Researcher: The target is a ribosomal protein S18 acetylase RimI-like enzyme from Granulicella.

Target sequence: MIDCVLRGYLKGDLEAMFRLDEVCFASQFRFTREMMRHSAEASVARVVVAEKDKELVGFCIAHVEQENMGYVVTLDVDPSYRRNGVARLLMKCLEAECRDAGCLSMWLHAYTENSAAIRFYERMGYRFLHIDEDFYGEGSDARVYIRALNPA

Starting minibinder: SYLEKLEKLLFEYFDEFHEPKPSLEILKKIIEEMKKVVEKLNPEEKKVQEKLVKELEDLFEKYAKDPDDSVVIFQINSLLQKIRMHIAKFENAN

Computed backbone of the complex, before any changes:
């Protein structure tokens, strides 16, 4: 069992978040620094950071959208920590924050060839809706997933 | 860069939402700006983005006629997330 602390976003986290995104994703899937900053600092953003030994080891961002929906912008976990339950803790906290903000459901995109992410979201109770063709660029499709949030 | 205005409109669209419904005004501006961006892309990328513009225009018209259609709203937001991802790819290619 990993011993990490979950906390909210701090502006000082931005560089570490950008660097982790570079480690987690190939260049065609990455956010620019500006897109990362805007995503984390938007008024509708909910951000959860996982920290171990004063080091950022994971984070996730959601945006509260219209129709009481929470969109999972990204979920990043340091490859060295992936089988330690960090992603599950991040998502549970993110879902709770979105529920508290009035969201009735969460939805997201996952790259069709990222089988680990697909298995993770399905184990978390996300349900497949459809394929969004070319979501990550020509030939790079996404699966669209949704999960109803239970009332608090 | 030639993407800056479009990026700002997308940020405005998503950041503005403490409102229950998408803004028709911002969506229209996004469509108009996408058309300008499309003309600056290489032919292969232009073809792809022209298709997305047509999809967004169709969804915009459906939404304008029935603003309570939650399926159309979801489709708009899904398409805008795709456009955001494509813009990030164009930025990284520079």
């Amino acid at each position: 069992m990993i011993d990490c602390v979950l906390r909210g976003y701090l502006k000082g986290d931005l560089e570490a978040m950008f660097r982790l995104d570079e480690v987690c994703f190939a260049s065609q899937f990455r956010f620019t620094r500006e897109m990362m900053r805007h995503s984390a600092e938007a008024s509708v953003a909910r951000v959860v950071v996982a920290e171990k030994d004063k080091e950022l080891v994971g984070f996730c961002i959601a945006h509260v959208e219209q129709e009481n929906m929470g969109y999972v912008v990204t979920l990043d976990v340091d490859p060295s920590y992936r089988r330690n339950g960090v992603a599950r803790l991040l998502m549970k906290c993110l879902e709770a924050e979105c529920r508290d903000a009035g969201c009735l459901s969460m939805w997201l995109h996952a790259y069709t060839e990222n089988s680990a992410a697909i298995r993770f979201y399905e184990r978390m109770g996300y349900r497949f809706l459809h394929i969004d063709e070319d979501f990550y660029g020509e030939g790079s499709d996404a699966r669209v997933y949704i999960r109803a949030l239970n009332p608090a | 860069s030639y993407l800056e205005k479009l990026e700002k409109l997308l940020f405005e669209y998503f950041d503005e939402f403490h409102e229950p419904k998408p803004s028709l005004e911002i969506l229209k501006k996004i469509i108009e700006e996408m058309k300008k961006v499309v003309e600056k892309l290489n032919p292969e990328e232009k073809k792809v983005q022209e298709k997305l513009v047509k999809e967004l225009e169709d969804l915009f018209e459906k939404y304008a006629k029935d603003p309570d259609d939650s399926v159309v709203i979801f489709q708009i937001n899904s398409l805008l997330q795709k456009i955001r991802m494509h813009i990030a790819k164009f930025e990284n290619a520079n």

Modeller: All structures and binding changes here are computed predictions, not measurements.

Researcher: What does p.Glu44Asp do? Binder Glu44, in helix 3, sits near the like charge of target Glu138.

Modeller: The ranking stays about level. The shorter aspartate has no steady target contact, so that repulsion probably costs little. Glu44 stays.

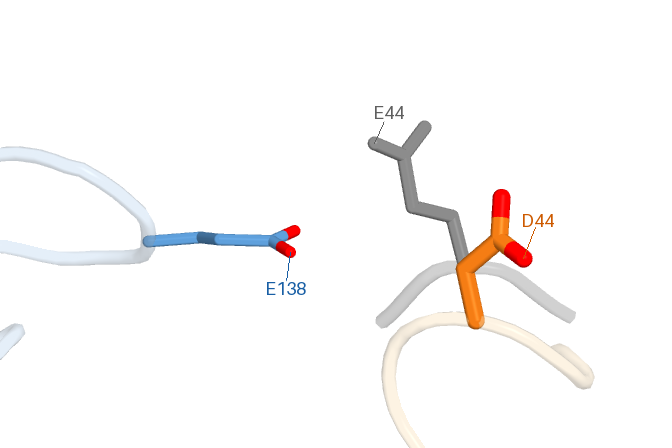
p.Glu44Asp near target Glu138, with the old side chain gray, the new one orange and target residues blue. Only one of the repeated predictions is pictured each time, with dashes for its possible hydrogen bonds; the discussion ignores those that don't recur across predictions.

Researcher: And p.His86Asn, in helix 4? The histidine hydrogen-bonds to the backbone of target Asp134 and rests against Gly137.

Modeller: This mutant ranks worse. Asparagine bonds to the target backbone at Phe135 and Gly137 but loses the packing. The ring's fit against that loop may matter alongside its polarity.

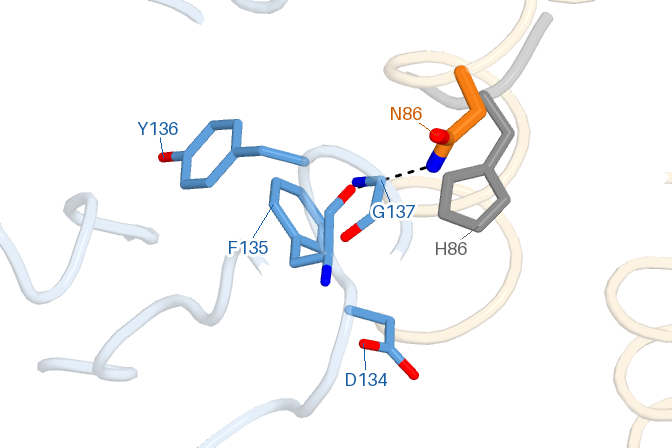
p.His86Asn beside target residues Asp134 to Gly137.

Researcher: What about p.Lys82Pro, also in helix 4? Lysine forms a salt bridge with target Asp132, bonds to the Glu133 backbone and packs against Asp134 and Phe135.

Modeller: It is predicted to bind far more weakly, with no reliable placement on the target. Proline cannot supply lysine's charge or reach, and probably distorts the helix too.

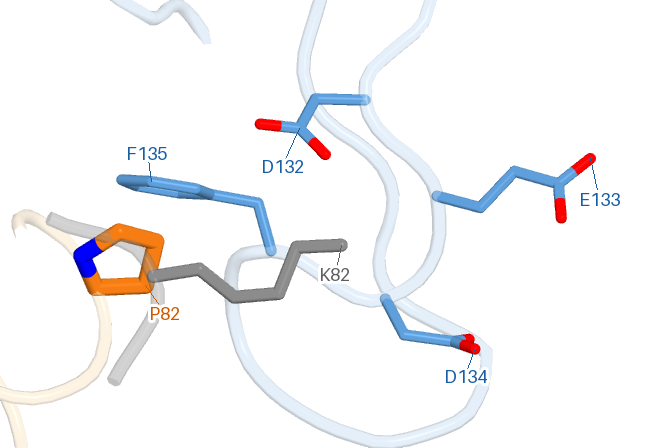
p.Lys82Pro laid onto the parent's pose, with target residues Asp132 to Phe135.

Researcher: How does p.Pro20Val/p.Arg84His fare? Binder Pro20, in a loop, grazes target Gln66 and Glu67, while Arg84, in helix 4, hydrogen-bonds to target Ser39.

Modeller: The pair makes little difference and is not kept. Valine still only brushes Gln66, and histidine trades the Ser39 bond for packing on target Met35, perhaps an even exchange.

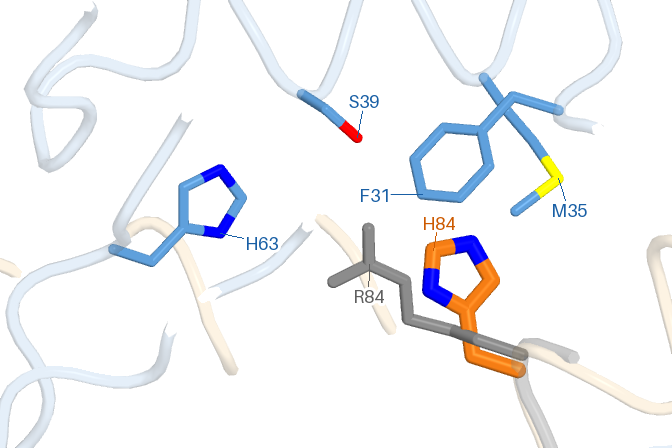
p.Arg84His with target Phe31, Met35, Ser39 and His63.

Researcher: Take p.His86Ile, replacing the ring that meets target Asp134 and Gly137.

Modeller: The modelled interaction gets weaker. Isoleucine finds no lasting contact, and binder Lys82 loses its salt bridge. Together with the asparagine result, this suggests the loop suits a side chain that both packs and hydrogen-bonds.

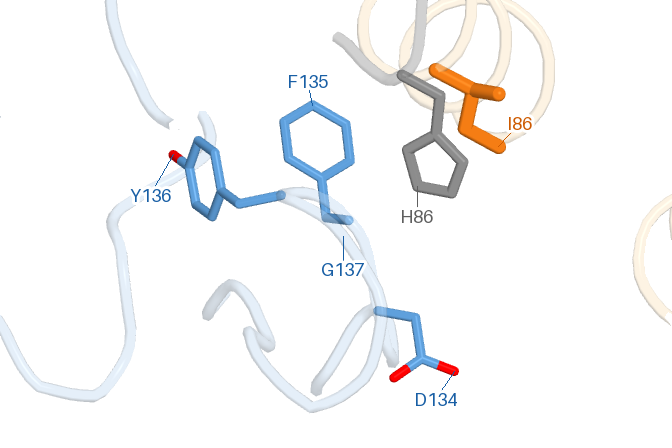
p.His86Ile beside target residues Asp134 to Gly137.

Researcher: What happens with p.Phe14His, in helix 1? Phenylalanine only skims target Val44 and Glu65.

Modeller: It comes out ahead and becomes the parent sequence. Histidine packs against target Glu65 and Gln66 and bonds to the Gln66 backbone, while binder Glu4 and Glu7 gain contact with target His38. A ring that can hydrogen-bond probably suits this polar strand better.

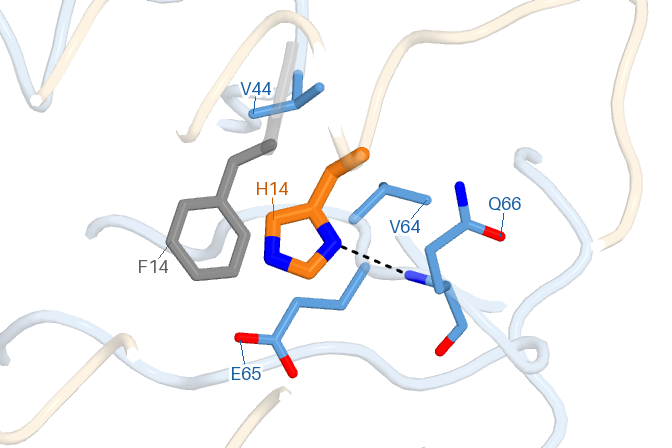
p.Phe14His, with the old binder laid onto the new pose, near target Val44, Val64, Glu65 and Gln66.

Researcher: And p.Asn77Leu, in helix 4? Asparagine lies against target Glu65 and bonds to the Gln66 backbone.

Modeller: That ranks worse. Leucine packs on target Glu65 and Trp107 but cannot make the hydrogen bond, and binder Ser70 loses its bond to target Glu67. The extra nonpolar contact apparently does not replace a polar link.

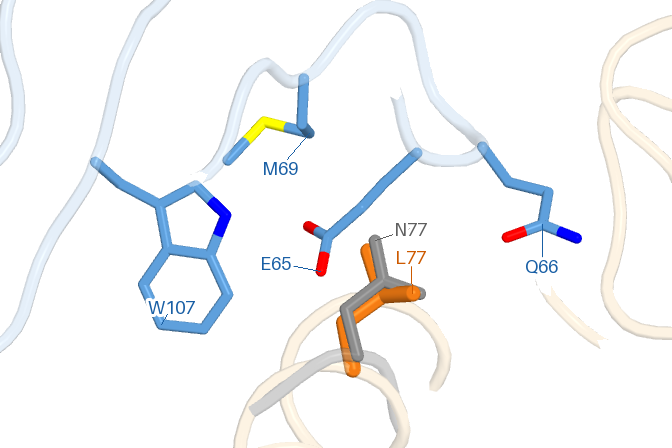
p.Asn77Leu with target Glu65, Gln66, Met69 and Trp107.

Researcher: What about p.Glu33Lys? This helix 2 glutamate has no steady contact with the target.

Modeller: The mutant is predicted to bind more tightly and is the new parent sequence. Lysine makes no steady contact either, so direct contacts do not explain it. Elsewhere, binder Glu7 meets target Met35, and binder Asn77 and Ser78 gain bonds to target Gln66 and His109, though a few helix 1 contacts go.

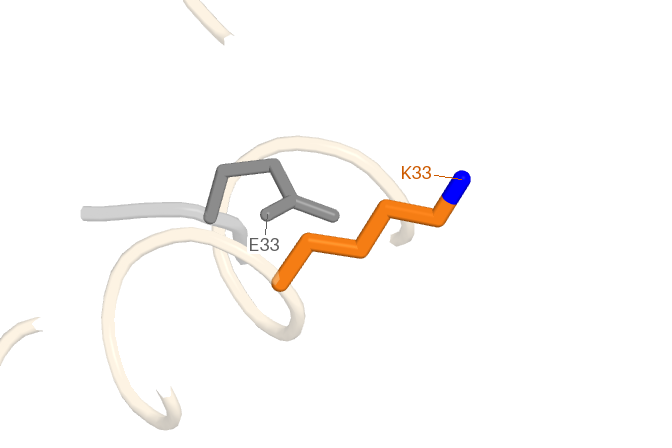
p.Glu33Lys, with no target residue close enough to draw.

Researcher: How about p.Phe17Glu, in helix 1? The backbone there hydrogen-bonds to target Gln66.

Modeller: It comes out behind. Glutamate holds no steady contact, and the three contacts just gained disappear. Although the original bond comes from the backbone, the ring may help position that part of the helix.

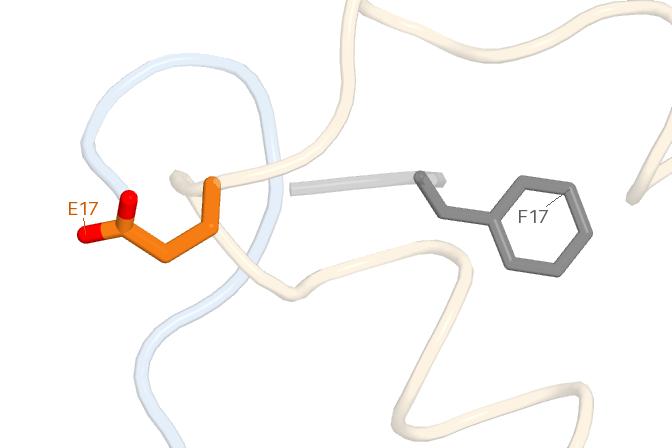
p.Phe17Glu, with the old binder laid onto the new pose and no target residue close enough to draw.

Researcher: What does p.Lys82Tyr do? Lysine still pairs with target Asp132, bonds to the Glu133 backbone and lies against Phe135.

Modeller: The ranking is far worse, and the prediction gives no trustworthy pose. Tyrosine is helix-compatible, unlike proline, so losing the slender, positive side chain is a plausible common cause.

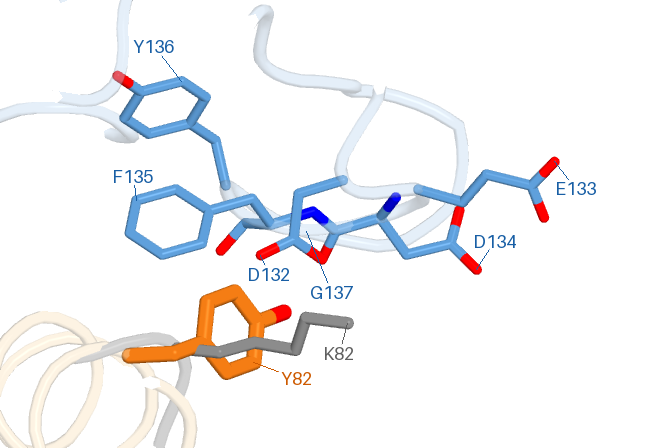
p.Lys82Tyr laid onto the parent's pose, with target residues Asp132 to Gly137.

Researcher: And p.Lys82Glu, reversing the charge that faces target Asp132 and Glu133?

Modeller: The modelled interaction becomes much weaker. Glutamate keeps the packing on target Phe135 but neither polar link, and hydrogen bonds elsewhere go too. All three replacements fit the idea that this acidic stretch wants a positive partner.

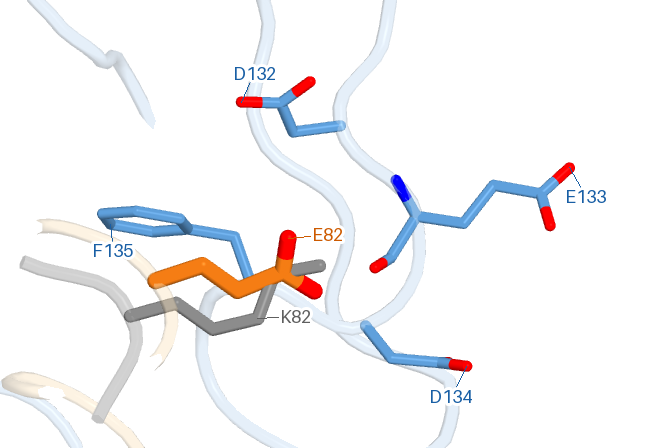
p.Lys82Glu with target residues Asp132 to Phe135.

Researcher: Consider p.Gln81Arg/p.Arg84Phe, both in helix 4. Gln81 packs against target Tyr71 and Phe135. Arg84 leans on target Met35 and bonds to its backbone and to Ser39.

Modeller: Together they rank worse. Arg81 keeps the packing and adds a bond to target His63 and a salt bridge with Glu65. Phe84 lies on target Phe31 and Met35 without hydrogen bonds. Binder Ser78 and Lys89 lose contacts, so the larger residues may shift the helix, but neither swap can be blamed alone.

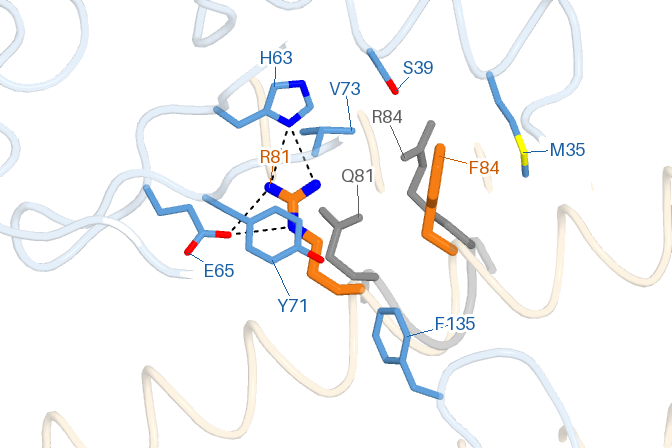
p.Gln81Arg/p.Arg84Phe with target Met35, Ser39, His63, Glu65, Tyr71 and Phe135.

Researcher: What about p.Ile73Leu, in helix 4? Isoleucine rests against target Gln66 and Glu67.

Modeller: The prediction hardly moves, so Ile73 stays. Leucine touches only Glu67, while binder Asn77 picks up target Trp107. Either hydrophobic shape seems to fit.

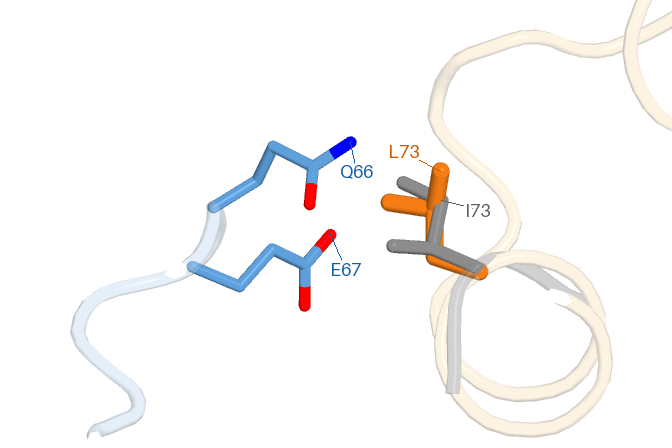
p.Ile73Leu with target Gln66 and Glu67.

Researcher: And p.His14Phe, restoring the starting residue? In the current parent sequence, His14 hydrogen-bonds to target His63.

Modeller: It falls far behind. Phenylalanine just grazes target Val44, and binder Glu7 loses its bond to target His38 as helix 1 contacts rearrange. Histidine is favored in both directions, probably for its hydrogen bonding, even though its modelled partner varies.

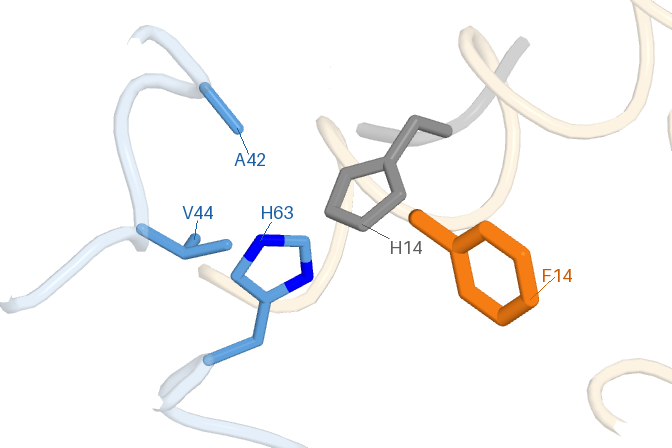
p.His14Phe with target Ala42, Val44 and His63.

Researcher: How does p.Ala88Phe fare? This helix 4 alanine sits against target Met35.

Modeller: It is predicted to bind more weakly. The ring reaches target Phe31 as well as Met35, but binder Asn77, Ser78 and Arg84 each lose a hydrogen bond. A small residue probably lets the whole helix sit properly.

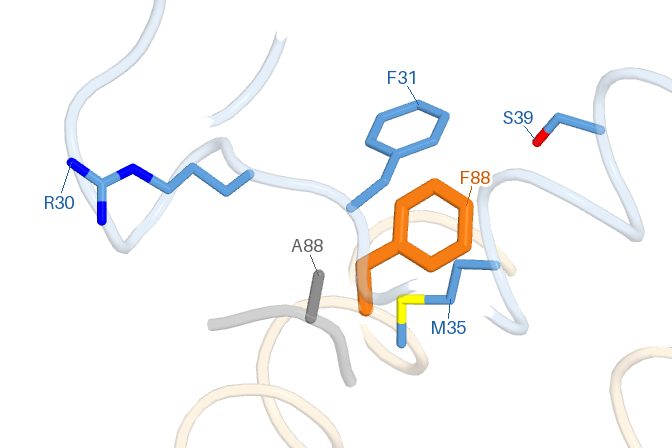
p.Ala88Phe with target Arg30, Phe31, Met35 and Ser39.

Researcher: What about p.His18Asn/p.Arg84Phe? His18, in helix 1, lies against target Glu65, and Arg84 has its contacts with target Met35 and Ser39.

Modeller: The mutant ranks about the same and is left aside. Asn18 keeps Glu65 and adds a bond to the target's Gln66 backbone, while Phe84 keeps only the Met35 packing. This hints that Arg81 was the earlier difficulty, though Asn18 could be masking a cost of Phe84.

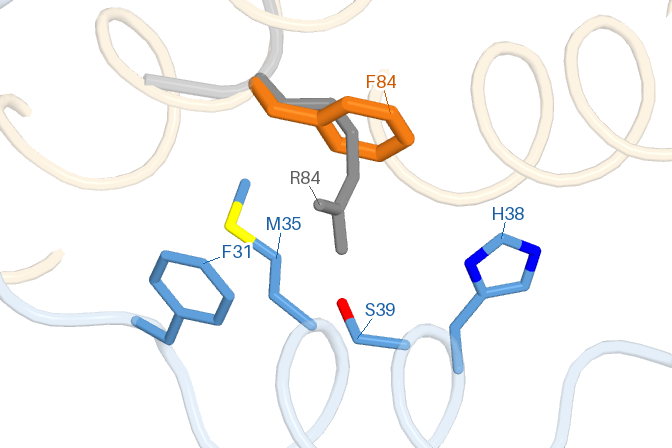
p.Arg84Phe with target Phe31, Met35, His38 and Ser39.

Researcher: Take p.Met85Leu/p.Glu91Ile, in helix 4. Met85 packs among target Phe29, Phe31, Phe135 and Tyr136, and Glu91 touches target Thr32.

Modeller: The modelled interaction gets stronger, and both swaps enter the parent sequence. Leu85 keeps Phe135 and Tyr136, and Ile91 keeps Thr32. Binder Glu7 now bonds to Thr32 instead of His38, and binder Phe11 gains target Glu34 and Met35, although the Lys82 salt bridge goes. Leucine may fit the aromatic patch more neatly, or isoleucine may suit threonine's methyl group, but their contributions cannot be separated.

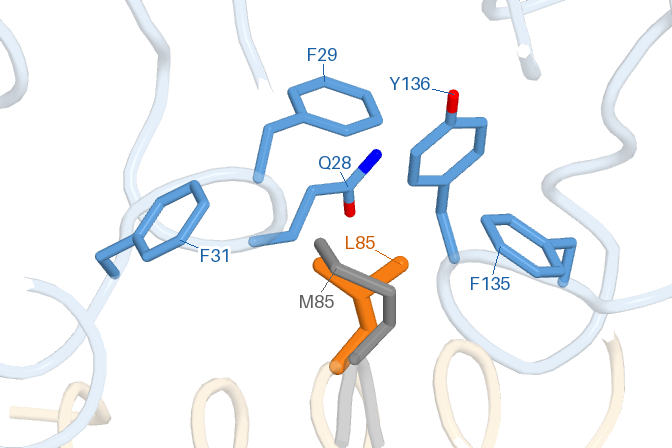
p.Met85Leu with target Gln28, Phe29, Phe31, Phe135 and Tyr136.

Researcher: And p.Asn77Ile/p.Lys89Ile, in the same helix? Asn77 touches target Glu65 and bonds to Gln66, while Lys89 lies against target Gln28.

Modeller: This one comes out behind. Ile77 packs on target Glu65, Tyr71 and Trp107 without the hydrogen bond, and Ile89 keeps Gln28. Binder Ser78 loses its bonds to target His109 and Asp132. That echoes leucine at 77, though the swap at 89 may contribute.

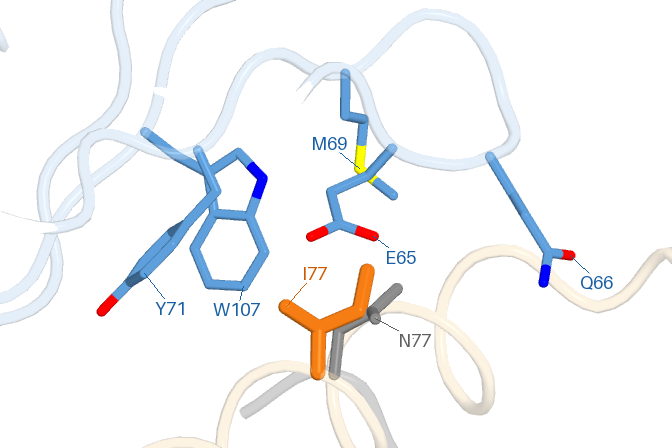
p.Asn77Ile with target Glu65, Gln66, Met69, Tyr71 and Trp107.

Researcher: Which design is best overall?

Modeller: The one carrying p.Phe14His/p.Glu33Lys/p.Met85Leu/p.Glu91Ile. It ranks far better than the start, and its interface is predicted with confidence.

Final sequence: SYLEKLEKLLFEYHDEFHEPKPSLEILKKIIEKMKKVVEKLNPEEKKVQEKLVKELEDLFEKYAKDPDDSVVIFQINSLLQKIRLHIAKFINAN

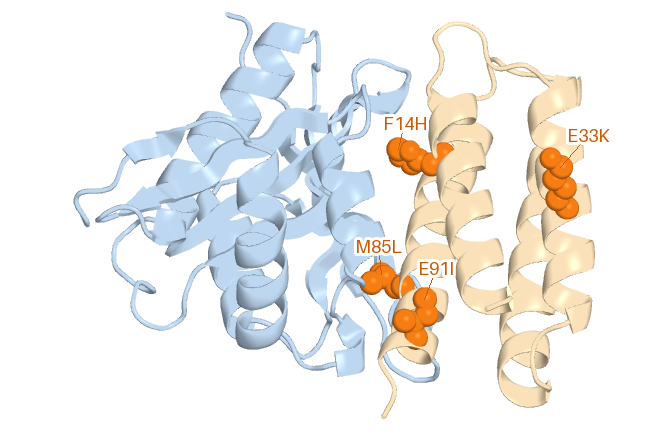
The whole final complex, with the target pale blue, the binder pale orange and the side chains that differ from the start as orange spheres.

Researcher: What does this target want from a binder?

Modeller: The predictions favor an interface carried by helices 1 and 4. In helix 4, they favor lysine at 82 beside the target's acidic Asp132 to Asp134 stretch, even though the salt bridge itself is absent from the final model. They also favor histidine at 86 against the following loop, polar asparagine at 77 by target Gln66, and small alanine at 88 over target Met35. Binder Phe74 covers target Met69 and Trp107, and Ser78 bonds to target His109 and Asp132, though neither is varied here. Hydrophobic Leu85 and Ile91 are favored as a pair.

In helix 1, the predictions favor a hydrogen-bonding histidine at 14, near target His38 and His63, and phenylalanine over glutamate at 17. Binder Phe11 packs along the target helix bearing Met35. Away from the interface, Lys33 is favored for unclear reasons, while positions 44, 73 and probably 84 look tolerant.

The predictions argue against giving up Lys82, putting purely nonpolar side chains at 14, 77 or 86, and adding bulk at 88. Extra contacts at one position often come with losses elsewhere, so each swap is best judged across the whole interface.